# Fitting a helical minibinder to a Nocardia DUF3558 domain

The chemical problem at this site was how to cover exposed aromatic and aliphatic side chains while accommodating the charged groups scattered among them. The target was a DUF3558 domain-containing protein from Nocardia, and the binder was a 65-residue helical miniprotein. All structures and binding effects here were computed, so they are plausible estimates rather than measurements.

Target sequence: MLAAAVVLVVGTGCSSSTSGTASPETSDPKGATAALWDPCTQVTDDVLRQAGMDPATKTTNIGGVAVDGWKLCSWHDNPDYYYTLGVWSSLFTIEDLKKKPDNVDFQAVTAGGRNGFQYRTASDKNGTNCYVAFPASQGTFEVSIYNMSSRAAEAPCSHAVSAAAAIVPLFPS

Starting binder: MSTILEELIELEDILNRMSYNPNYDKKKVAIVRTMADELLEMDMDGSPEVDAQYKTVEEMVDELE

Each swap names a binder position, and each trial was compared with the incumbent, the best design up to then.

## Helix 1 and the aromatic face

Trial 1 combined D13A and R17A. Binder Asp13 had rested on target Trp88, while Arg17 lay against the target's Trp70 and Trp88 and formed a salt bridge with its Glu142. The variant was predicted to perform on par with the starting design, which stayed. Ala13 still reached Trp88, and Ala17 kept a backbone hydrogen bond to Trp70. New packing on target Ile62 and Val67 may have offset the lost salt bridge.

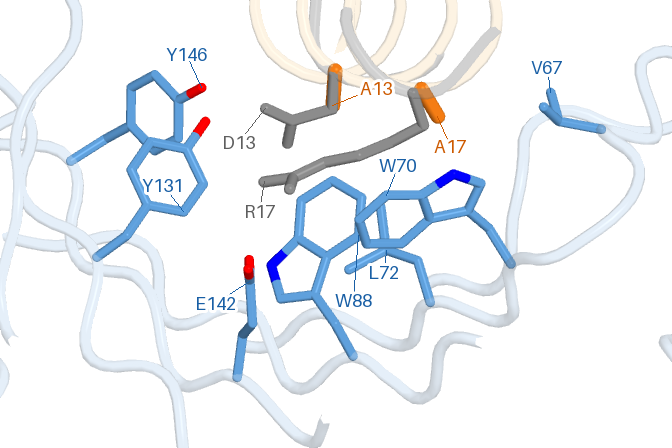
D13A and R17A near target Trp70, Trp88 and Glu142, with old side chains gray, new ones orange and target residues blue. Here and below, any dashes link polar atoms that lie close in one sampled model; some don't hold up in repeat predictions, and the text doesn't count them.

Trial 2 made T3A, I9W and Y20F. Binder Thr3 had touched target Tyr81, and Ile9 target Tyr146 and Met148. Tyr20 sat among the target's Trp70, Phe92, Leu97 and Lys100, hydrogen-bonding to Asn103. In silico, the swaps lowered affinity. Trp9 added target Thr128, but Ala3 lost Tyr81 and Phe20 lacked the hydroxyl for Asn103, either of which could have cost more.

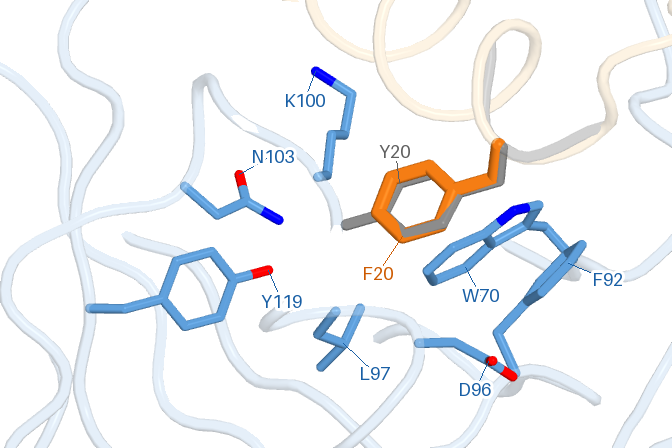
Y20F among target Trp70, Phe92, Leu97, Lys100 and Asn103.

Trial 3 paired S2N, at a binder position without steady contact, with I9F, beside target Tyr146 and Met148. The predicted effect on binding was strongly favorable, and this became the incumbent. Phe9 kept both neighbors and added target Thr128, Asn2 remained free, and the binder shifted. A flat ring plausibly covered this patch better than isoleucine, although the swaps were not separated and tryptophan had reached the same residues in a weaker variant.

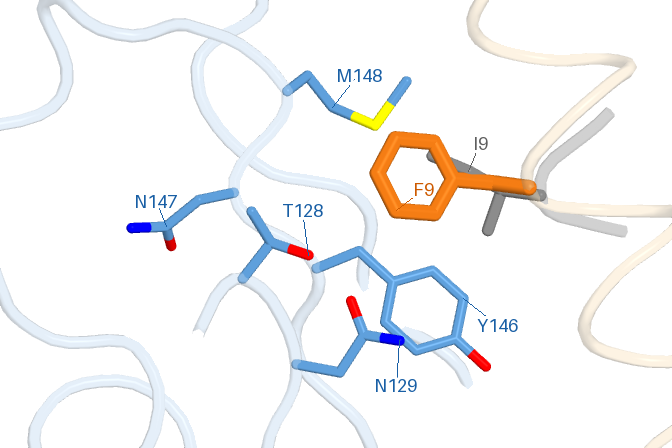
I9F beside target Thr128, Tyr146 and Met148.

## The Tyr81 edge and the Ile62 loop

Trial 4 tried T3E and E7T, where neither binder residue now had a steady partner. Of the incumbent and the variant, neither was the better predicted binder, so the incumbent stayed. Glu3 met target Tyr81 and Thr7 grazed target Ile62, but hydrogen bonds elsewhere were lost as the binder moved, perhaps an even trade.

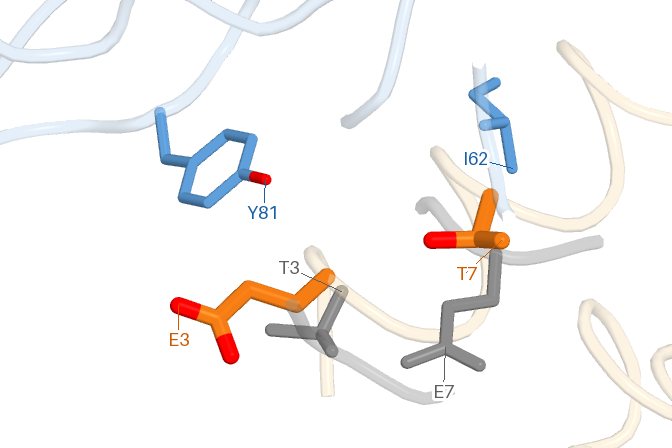
T3E and E7T with target Tyr81 and Ile62.

Trial 5 brought L5N, E10D and T56Y. Binder Leu5 had touched target Met148, Glu10 target Gly63, and Thr56 had hydrogen-bonded to target Asn126. Following the swaps, the modelled complex was less stable. Asp10 reached target Ile62, but Asn5 and Tyr56 found no partner, and binder Phe9 left Tyr146 and Met148. Uncovering that hydrophobic patch was a likely cost.

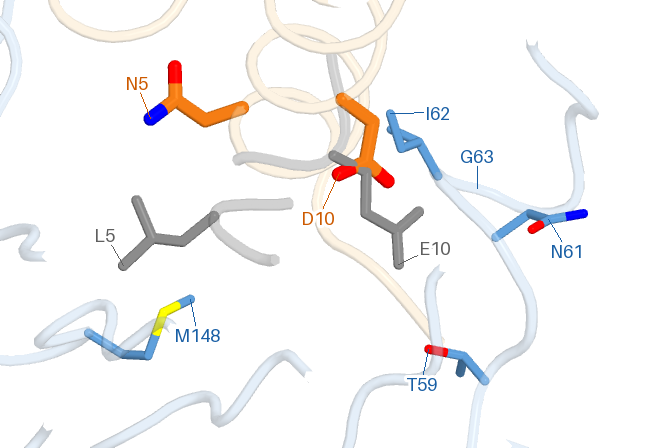
L5N and E10D near target Met148, Ile62 and Gly63.

Trial 6 made M35L and L64M, at binder positions with no steady hold on the target. The variant was predicted to perform far worse than the incumbent. Leu35 touched target Gly63, Met64 stayed free, and helix 3 lost its hydrogen bonds to target Asn126. These contacts hardly explained so large a drop.

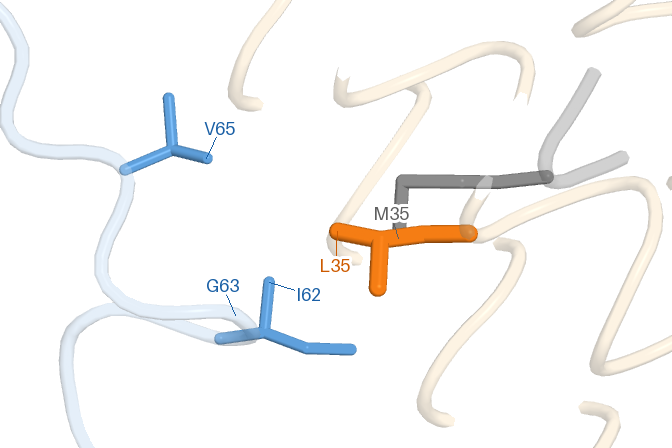
M35L near target Ile62, Gly63 and Val65.

## Around Trp70 and Lys100

Trial 7 combined R17A with A52E. Binder Arg17 had spanned the target's Trp70, Trp88 and Tyr131 and paired with its Glu142, while Ala52 made a backbone hydrogen bond to target Asn126. Computed affinity fell sharply. Glu52 still bonded to Asn126, but Ala17 gave up Trp88, Tyr131 and the salt bridge, and other helix 3 contacts disappeared. Since R17A had been tolerated in trial 1, its cost may have depended on the surrounding sequence, or A52E may have done the damage.

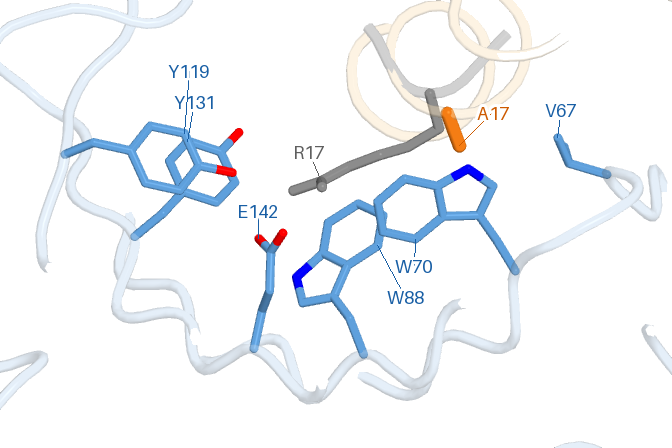
R17A near target Trp70, Trp88, Tyr131 and Glu142.

Trial 8 made I14L and N16V. Binder Ile14 had lain on target Ile62, Gly63 and Val65, and Asn16 had hydrogen-bonded to target Lys100. The predicted effect was strongly detrimental. Leu14 kept Ile62 and Val65, Val16 turned to target Trp88, and binder Arg17 lost its salt bridge. Valine offers lysine no side-chain acceptor and favors helices poorly, both possible contributors.

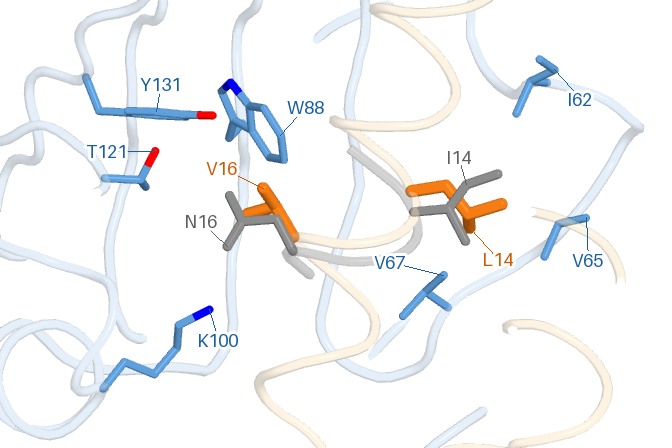
I14L and N16V near target Ile62, Val65, Trp88 and Lys100.

Trial 9 paired N16Y with E59T, replacing binder Asn16, the partner of target Lys100, and Glu59, which formed a salt bridge with target Lys125. The incumbent was by far the better predicted binder. Tyr16 spread over the target's Lys100, Asp102, Asn103 and Thr121, but Thr59 touched nothing and the binder shifted. Extra surface apparently could not replace the polar links to the lysines.

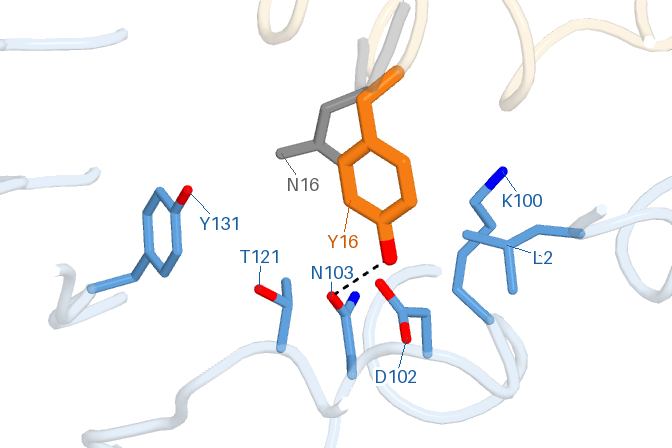
N16Y beside target Lys100, Asp102, Asn103 and Thr121.

Trial 10 made L5K and Y20M, changing the binder residues on target Met148 and in the target's Trp70 and Phe92 pocket. The modelled complex became much less stable. Lys5 still touched Met148, and Met20 occupied the pocket without bonding to target Asn103. A flexible chain probably substituted poorly for the phenol, though a charge beside Met148 may also have hurt.

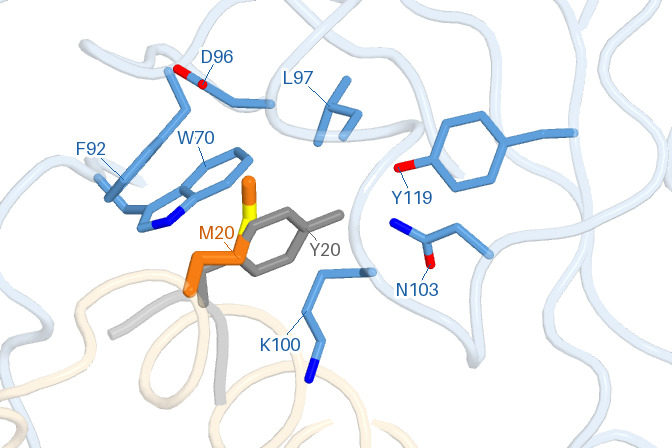
Y20M among target Trp70, Phe92, Leu97 and Asn103.

Trial 11 tried E10Q and Y20H, with binder Glu10 starting on target Gly63 and Tyr20 in the same pocket. The variant was predicted to perform worse than the incumbent. Gln10 gained the target's Ile62, Tyr146 and Ser74. His20 kept the pocket contacts but missed target Asn103, and binder Asn16 let go of target Lys100. Every replacement of Tyr20 had lost the Asn103 bond, suggesting that the hydroxyl mattered.

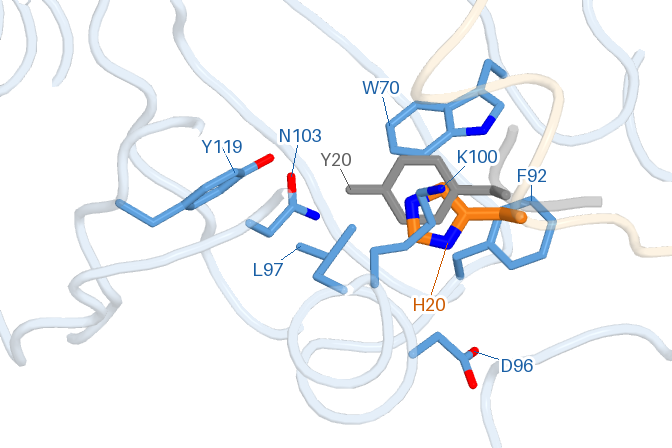
Y20H among target Trp70, Phe92, Lys100 and Asn103.

## Along helix 1, from Tyr81 to Trp88

Trial 12 combined E6M and E59A. Binder Glu6 had packed against and hydrogen-bonded to target Tyr81, while Glu59 paired with target Lys125. In silico, affinity dropped steeply. Met6 retained only the packing, and Ala59 had no partner. Both carboxylates may have served as anchors, but neither was removed alone.

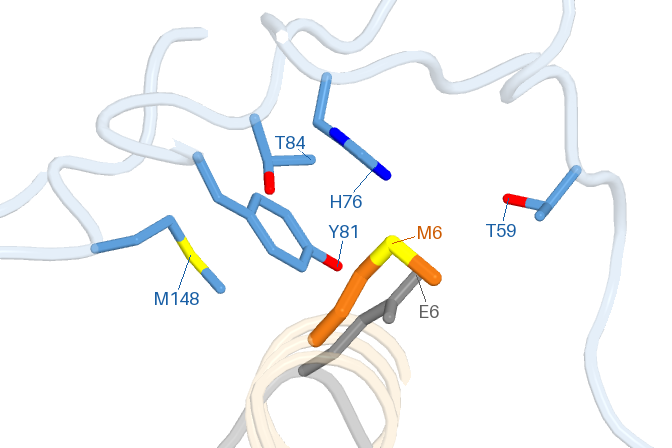
E6M near target His76, Tyr81 and Thr84.

Trial 13 made E10L, I14M and N16D. Binder Glu10 and Ile14 had lain along the target's Ile62 loop, and Asn16 had bonded to target Lys100. The predicted effect was favorable, and all three swaps were carried forward. Leu10 met the target's Ile62, Ser74 and Tyr146, Met14 extended to its Val67, and Asp16 formed a salt bridge with Lys100. Better nonpolar coverage and the new ion pair probably outweighed Asp16's closeness to target Asp102.

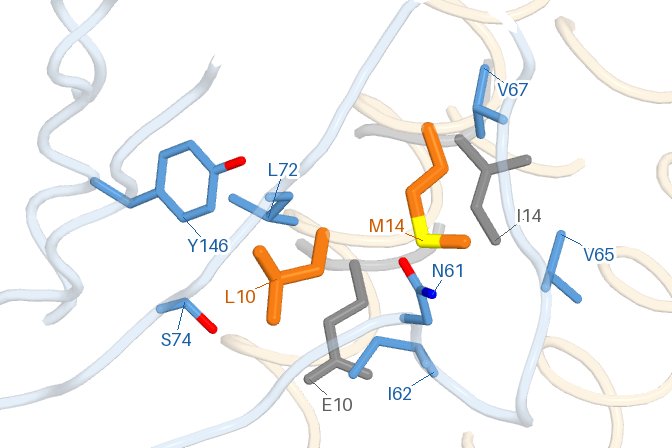
E10L and I14M near target Ile62, Val65, Val67, Ser74 and Tyr146.

Trial 14 paired N2L with D13A. Binder Asn2 had by then engaged target Tyr81, and Asp13 touched the target's Trp88, Tyr131 and Tyr146, hydrogen-bonding to both tyrosines. The variant was the better predicted binder and became the incumbent. Leu2 settled on target Thr59, Ala13 kept Trp88 and Tyr146, and binder Glu6 gained target His76. Alanine may have avoided the cost of burying a carboxylate among rings, although D13A had brought no net gain alongside R17A in trial 1.

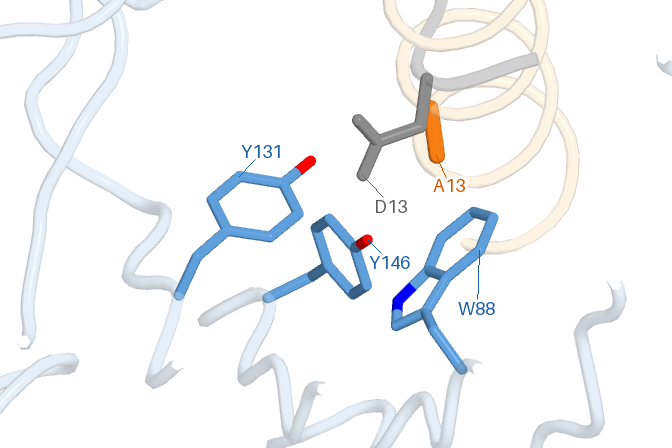
D13A facing target Trp88, Tyr131 and Tyr146.

Trial 15 made F9L and M18L. Binder Phe9 had covered the target's Thr128, Asn129, Tyr146 and Met148, and Met18 touched target Val67. Following the swaps, the modelled complex was far less stable. Leu18 kept Val67, whereas Leu9 held only Met148, pointing to the missing ring as the likelier cause.

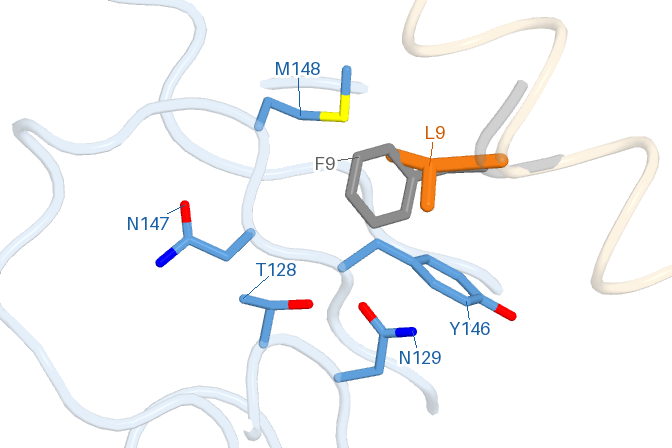
F9L beside target Thr128, Asn129, Tyr146 and Met148.

Trial 16 combined L5G and R17V. Binder Leu5 had rested on target Met148, while Arg17 lay across the target's aromatic face and bonded to its Tyr119 and Glu142. The variant was predicted to perform far worse than the incumbent. Gly5 only brushed Met148, Val17 kept some packing but none of the polar bonds, and the binder shifted. Both residues could also have weakened helix 1.

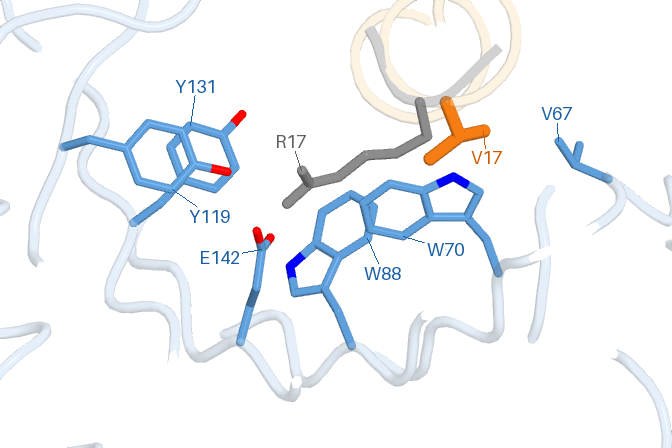
R17V near target Trp70, Trp88, Tyr119 and Glu142.

## What this surface asks of a binder

The best design overall came from trial 14. It carried S2L, I9F, E10L, D13A, I14M and N16D relative to the start, and was predicted to bind far better, with a confidently modelled interface.

Final binder: MLTILEELFLLEAMLDRMSYNPNYDKKKVAIVRTMADELLEMDMDGSPEVDAQYKTVEEMVDELE

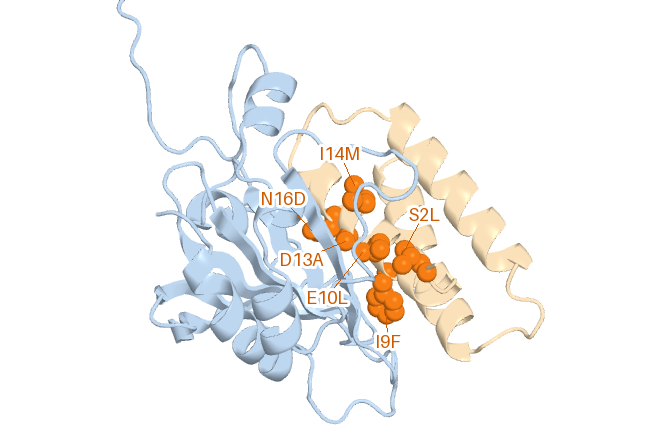
The final complex, with the target pale blue, the binder pale orange and side chains that differ from the start as orange spheres.

Because swaps always came in groups, each position's preference is an inference. The predictions favor an interface carried by helix 1, with binder Phe9 and Leu5 covering the target's Tyr146 and Met148 patch. They favor nonpolar side chains at binder positions 10 and 14 along the target's Ile62 to Val67 loop, and a small one at 13 against target Trp88. Binder Tyr20 suits the Trp70 pocket, offering both a ring and a hydroxyl for target Asn103.

Charged residues are favored where they have partners: binder Glu6 with target His76, Tyr81 and Thr84, Asp16 with target Lys100, Glu59 with target Lys125, and, in the improved designs, Arg17 with target Glu142. The predictions argue against stripping those polar groups, shrinking binder positions 5 or 9, replacing Tyr20, or assuming that a residue without target contacts is free to change.